# Reading a nanobody interface with an AsnC/Lrp ligand binding domain

The starting design is a 122-residue nanobody (VHH) modelled against an AsnC/Lrp ligand binding domain-containing transcription regulator from Alphaproteobacteria.

Target sequence: MKTFFVQIKCELGKTYDVADQLVHRSIASEIYSTAGHFDLIAKFHVNDSVEIGQFIAENVQSLNNIRDTETIVAYRAFS

Starting design: QVQLQESGGGLVQAGGSLRLSCAASGNISSFWYMGWYRQAPGKEREFVAGINWRGRIKYADSVKGRFTISRDNAKNTVYLQMNSLKPEDTAVYYCAVYVRGRSGGGLARLYWGQGTQVTVSS

Structure prediction before any mutation:
């Protein structure tokens, strides 16, 4: 399993609309509202065979009302 | 934690009806999304029906007019009424929910049920 996070900048006033599209796809394990430059952060778990860049392009960046995304790849969790 | 329990599956003849239930328990302050998905042998899991926090409902084209999603917020339960069932509706049906816990952790966290078998005979 690969774990990564995508920070999402939404069109003004469209943050819940983007979150709704994400939950409809049921692909993110967690979604947070964030303060600062980005509006949402979503956590993903995918099989090791999945190419992360392609997954994001096809399943996240293809959604409506997104201005920008930034990916954070998690290599190992610290306990 | 949140746990989901599906029920209502079974064997039914073509043209028949079934009602699936998915009851959520645990530390829940609100539901952001509740949906039904199905997976037939040898096929990928596919979307069936969903309802979001505003009550906006979506259906897969293959079930429109035959299936109805609804919820009972007092019981933390989502339902799928399946009418005019066809053999191609045979699958394991899973509920999925995005919930916000009472502790206010994440905005929404995804949980899956264990699945319930629906078999439609001709």

All structures and outcomes here are computed, and none has been measured. Numbering runs sequentially along each chain rather than following an antibody scheme.

The binder's CDR1 and CDR2 face a target helix carrying Y16, D20, V23 and H24, while framework residues Y37 and W112 meet the target's loop residue S26. CDR3 pairs backbone to backbone with a target strand at S29 and I31. Each candidate is compared with the parent sequence, the best design up to that point. Substitutions are always in the binder.

## Candidate 1

Can I order L107->R/L110->D without worrying about losing binding?

Result: No, predicted binding drops sharply. In the parent sequence, these CDR3 leucines hydrogen-bond through their backbones to the target's I31 and S29, and L107 lies against I31 and Y32. The candidate cannot be placed reliably. Charges may suit this partly hydrophobic strand poorly, though neither substitution is tested alone.

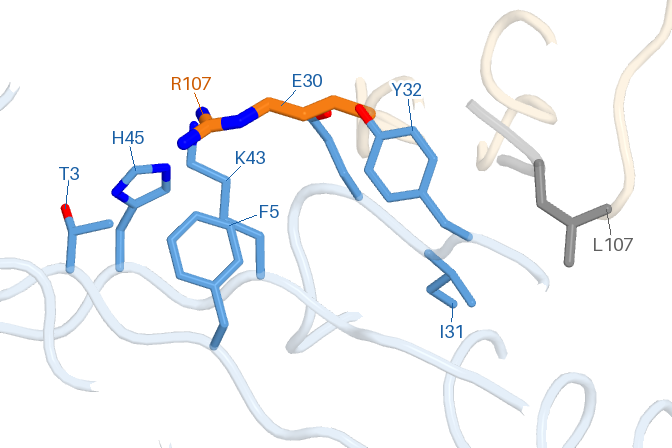
L107->R overlaid on the parent's pose near target E30, I31 and Y32, with the old side chain gray, the new one orange and target residues blue. Only one of the repeated predictions is pictured each time, with dashes for its possible hydrogen bonds; some don't hold up in repeat predictions, and the text doesn't count them.

## Candidate 2

Would Y98->R/R109->S make the binder better?

Result: Probably not; it looks far worse. In CDR3, Y98 nestles among the target's V23, S26, A28 and I31 and hydrogen-bonds to the A28 backbone, while R109 forms a salt bridge with target E30. No dependable pose emerges once the ring and that charge are both removed.

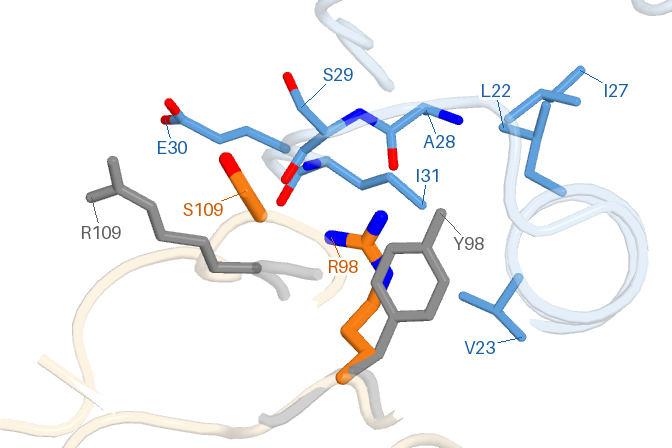
Y98->R/R109->S overlaid on the parent's pose near target V23, A28, E30 and I31.

## Candidate 3

Does Y33->G turn this into a better or a worse binder?

Result: A much worse binder, by prediction. Y33 in CDR1 covers the target's V23 and H24, and with glycine the model finds no convincing complex. Losing the side chain presumably uncovers this part of the helix and may loosen the loop.

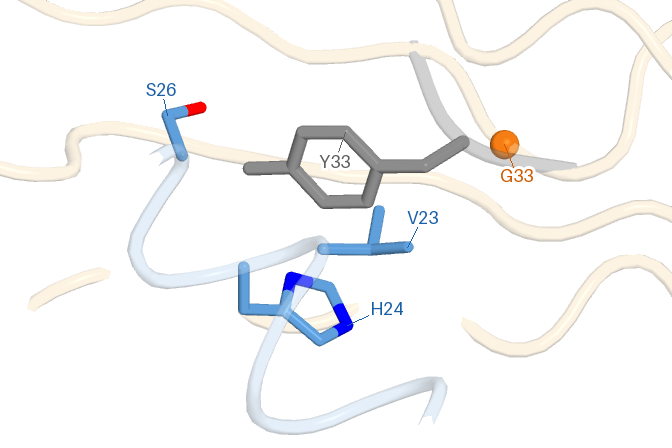
Y33->G beside target V23, H24 and S26.

## Candidate 4

Is Y33->F an improvement over the parent sequence?

Result: No, it is predicted to be on par. Phenylalanine still covers target V23 and H24, suggesting that the ring matters more than the hydroxyl. Elsewhere, binder L107 loses its hydrogen bond and contact with target I31. The parent sequence stays.

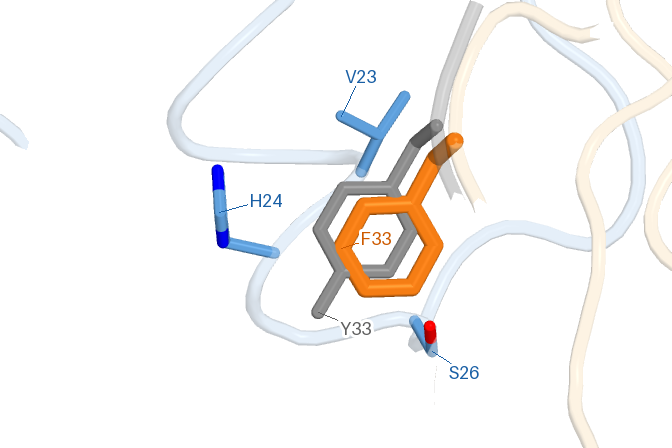
Y33->F beside target V23, H24 and S26.

## Candidate 5

What is the effect of Y98->R on binding?

Result: Strongly unfavourable: predicted binding suffers. The tyrosine's fit among target V23, S26, A28 and I31 gives way to an uncertain pose. This substitution is therefore damaging even without R109->S, probably because a flexible, charged side chain cannot replace a ring in a largely nonpolar hollow.

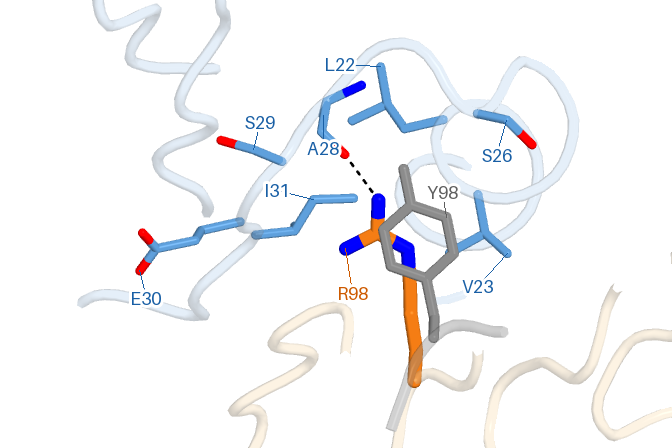
Y98->R among target V23, S26, A28 and I31.

## Candidate 6

Can I order Y33->I/L110->F and expect to keep binding?

Result: No, binding likely falls steeply. Isoleucine replaces the ring over target V23 and H24, and phenylalanine adds bulk where L110 meets target S29. The candidate has no reliable pose. Both positions remain hydrophobic, so shape may be the problem at either.

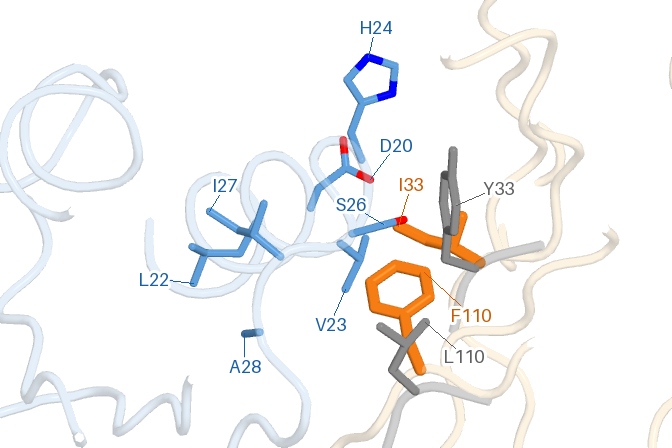
Y33->I/L110->F overlaid on the parent's pose near target V23, H24 and S26.

## Candidate 7

Would W32->F make the binder better?

Result: Probably, yes. Tryptophan at this CDR1 position touches only the target's Y16, whereas phenylalanine also reaches A19 and V23. The smaller ring seems to settle more closely onto the helix's nonpolar face. Binder L110 also gains contact with target S26. This candidate becomes the parent sequence.

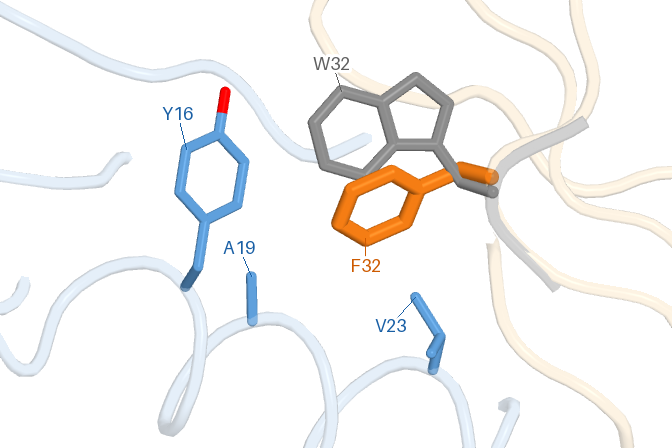
W32->F beside target Y16, A19 and V23.

## Candidate 8

Does N52->L give a better or a worse binder?

Result: A worse binder in the model. N52 in CDR2 hydrogen-bonds to target D20. Leucine still touches D20 but cannot bond to it, which probably leaves the carboxylate less well satisfied. Binder K58 also loses contact with target H24.

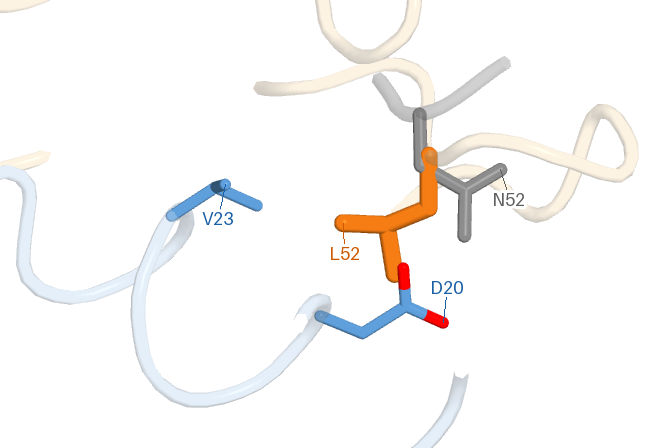
N52->L beside target D20 and V23.

## Candidate 9

Is R56->S/G106->L an improvement over the parent sequence?

Result: Yes, a large predicted improvement. R56 in CDR2 forms a salt bridge with target D20 in the starting design but has no lasting target contact in the current parent, and serine has none either. In CDR3, G106 only grazes target I31 and Y32, whereas leucine rests against E30 and Y32. Binder G105 gains a backbone hydrogen bond to target S33, extending the strand pairing. The contacts point toward leucine, although neither substitution is isolated. Both are carried forward.

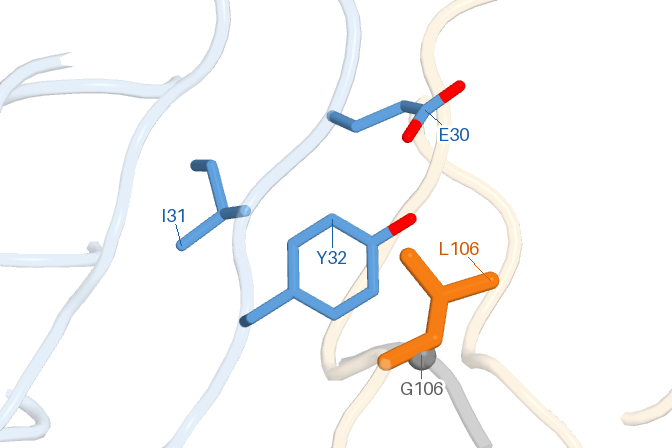
G106->L beside target E30, I31 and Y32.

## Candidate 10

How does L107->M/R109->I affect binding?

Result: Unfavourably: predicted binding weakens. L107 touches target Y16, I31 and Y32 and bonds to the I31 backbone, but methionine keeps only Y32. Isoleucine forfeits the salt bridge from R109 to target E30. Binder R100 gains a hydrogen bond to Y16, while L106 shifts from Y32 to Y16 and takes over G105's backbone bond to S33. These new contacts apparently fail to compensate.

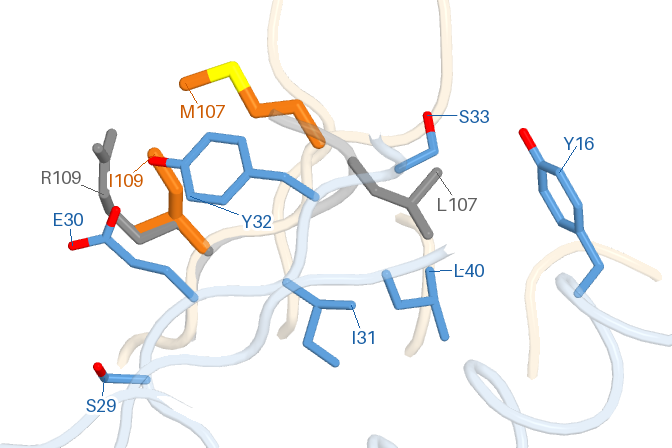
L107->M/R109->I near target Y16, E30, I31 and Y32.

## Candidate 11

Can I order F32->M/Y33->T without worrying about losing binding?

Result: No, a large drop is expected. Methionine only brushes target V23, where F32 covers Y16, A19 and V23. Threonine keeps V23 but loses H24. Binder Y37 and N52 also lose their hydrogen bonds to target H24 and D20, although L107 gains contact with S33. Removing both rings seems to loosen the hold along the helix.

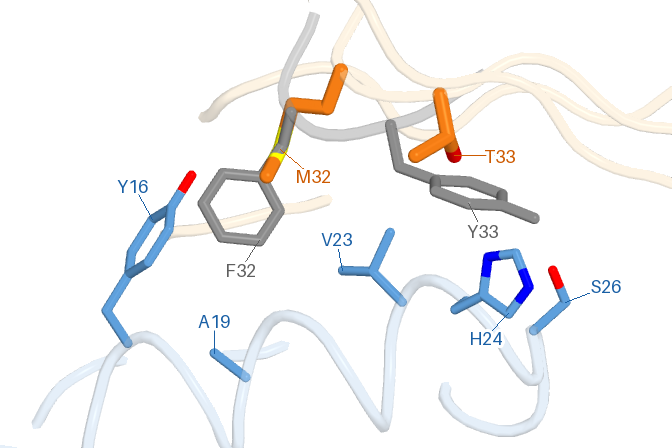
F32->M/Y33->T beside target Y16, A19, V23 and H24.

## Candidate 12

Would R54->V/Y98->L make the binder better?

Result: Probably not; it looks much worse. R54 in CDR2 only skims target Y16, while Y98 sits in the hollow by A28. The model cannot settle on a pose. Leucine lacks tyrosine's ring and hydroxyl, making it the likelier cause, but R54->V may contribute.

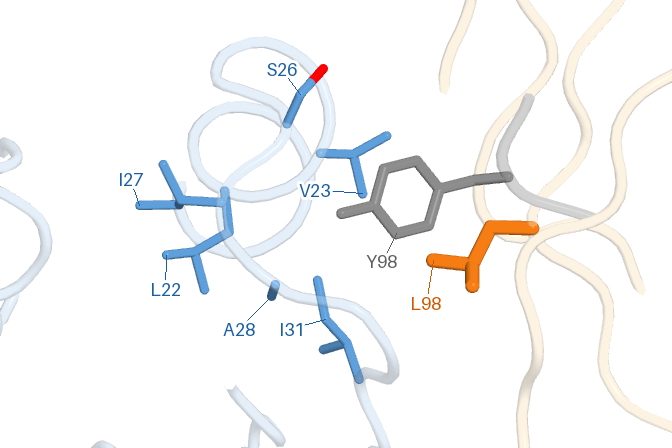
Y98->L among target V23, S26, A28 and I31.

## Candidate 13

Does L106->Y yield a better or a worse binder?

Result: A worse one, as computed. Tyrosine keeps leucine's contact with target Y32 but loses E30, and binder G105 no longer bonds to target S33. The larger, rigid side chain may disturb this end of the strand pairing.

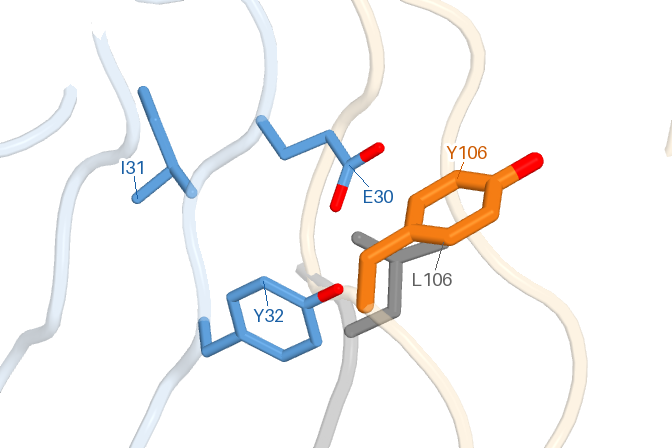
L106->Y beside target E30, I31 and Y32.

## Candidate 14

Is Y33->I/R100->T an improvement over the parent sequence?

Result: No, it is predicted to be a long step backward. R100 in CDR3 has only glancing contact with target Y16, whereas Y33 covers V23 and H24. No trustworthy pose remains. Y33->I is never tested alone, but this outcome again fits a preference for an aromatic ring there.

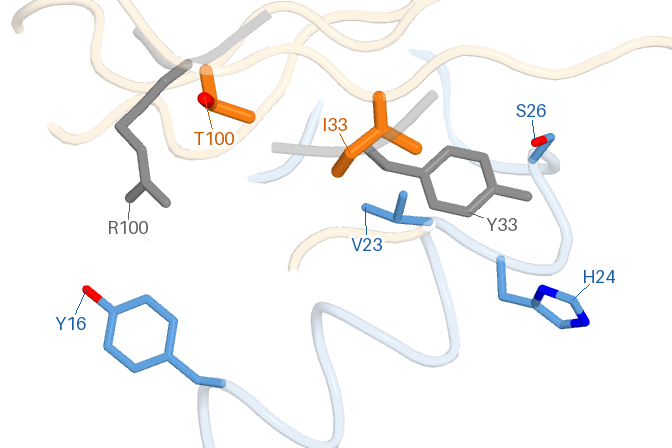
Y33->I/R100->T near target Y16, V23 and H24.

## Candidate 15

What does L107->V do to binding?

Result: The effect is unfavourable: predicted binding declines. Valine keeps the backbone bond to target I31, touches I31 and Y32, and adds S33, but loses Y16. Leucine's extra length probably lets it span the target's strand and helix.

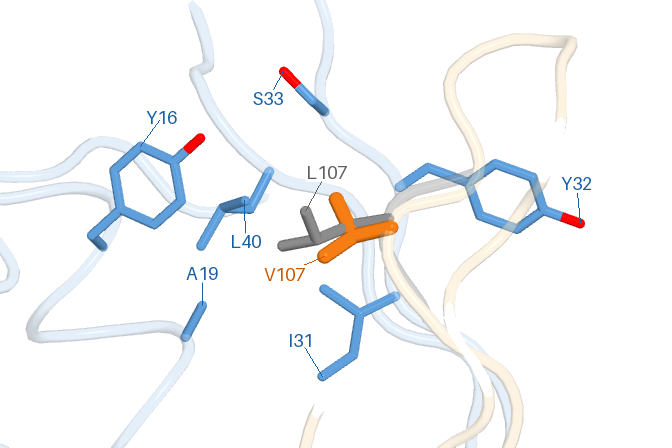
L107->V near target Y16, I31, Y32 and S33.

## Candidate 16

Can I order Y98->F/L107->G and expect to keep binding?

Result: No, binding likely drops a long way. Phenylalanine lacks the hydroxyl that bonds to the target's A28 backbone, and glycine removes the side chain touching target Y16, I31 and Y32. The complex is no longer modelled with confidence, and the cost of each loss cannot be separated.

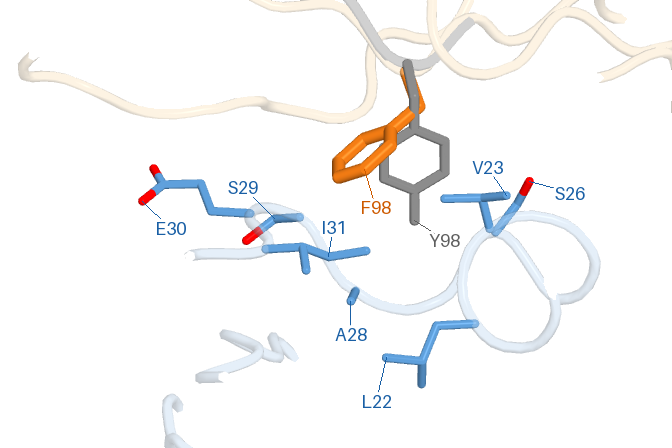
Y98->F overlaid on the parent's pose near target V23, S26, A28 and I31.

## Candidate 17

Would R100->K/L106->R make the binder better?

Result: Probably not; it looks worse. Lysine gives up R100's faint contact with target Y16. Arginine touches target E30 and Y32, as leucine does, but forms no salt bridge with E30. These small contact changes do not clearly explain the decline.

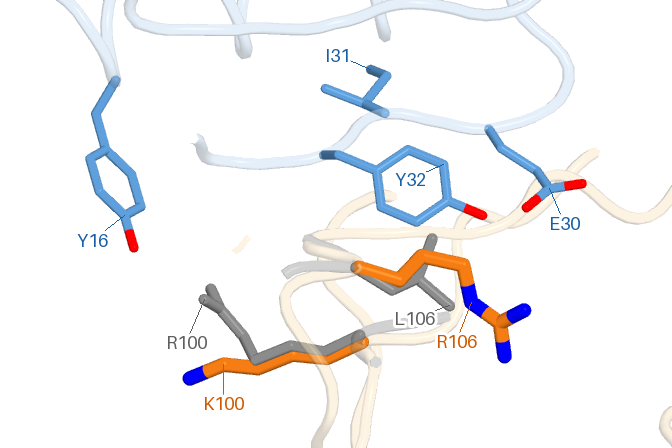
R100->K/L106->R near target Y16, E30 and Y32.

## Candidate 18

Does K58->N/A108->V give a better or a worse binder?

Result: A worse binder, by prediction. In CDR2, asparagine hardly reaches target H24, which K58 lies against. In CDR3, valine keeps A108's backbone bond to target I31 and adds contact with that residue. Binder Y33 gains a hydrogen bond to H24, while L110 loses target S26. With gains and losses mixed, the cause is unclear.

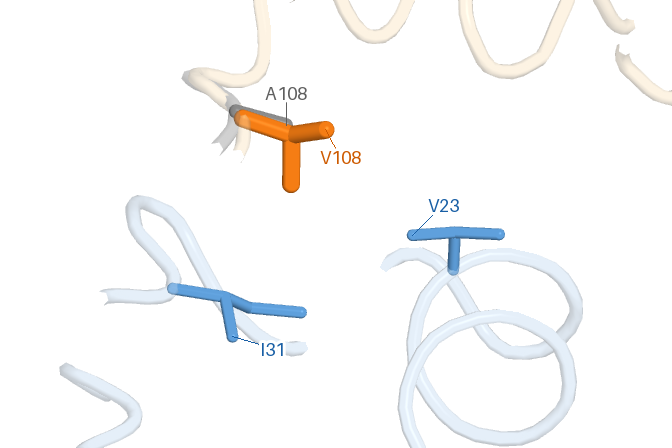
A108->V beside target V23 and I31.

## What this target wants from a binder

The best design is candidate 9, carrying W32->F/R56->S/G106->L. It has a confidently modelled interface and is predicted to bind far better than the start.

Final design: QVQLQESGGGLVQAGGSLRLSCAASGNISSFFYMGWYRQAPGKEREFVAGINWRGSIKYADSVKGRFTISRDNAKNTVYLQMNSLKPEDTAVYYCAVYVRGRSGGLLARLYWGQGTQVTVSS

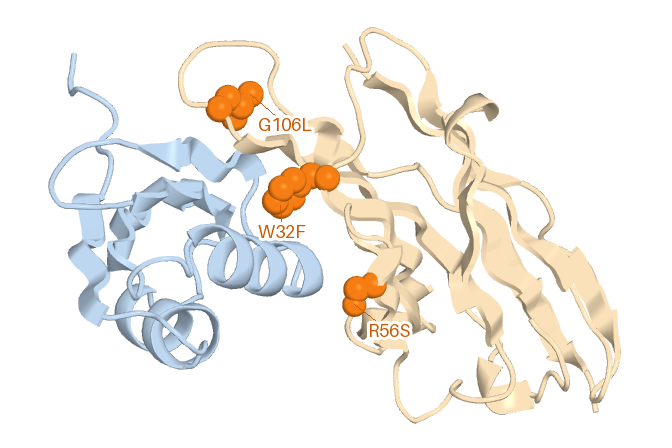
The whole final complex, with the target pale blue, the binder pale orange and side chains that differ from the start as orange spheres.

Against the target's helix, the predictions favor phenylalanine at binder position 32, tyrosine or phenylalanine at 33, and a hydrogen-bonding residue such as N52 opposite target D20. Binder W53 and K58 add contacts here. Around the target's loop, they favor tyrosine at 98, with framework Y37 and W112 meeting target S26.

Along the target's strand, the predictions favor CDR3 backbone pairing through G105, L107, A108 and L110. Leucine does best among the residues tried at 106 and 107, and R109 supplies the salt bridge to target E30.

They disfavor stripping the ring from binder position 33, putting arginine at 98, replacing N52 with leucine, enlarging 106 to tyrosine or shortening 107. Charges at 107 and 110 also look risky, though that evidence comes only from a paired substitution.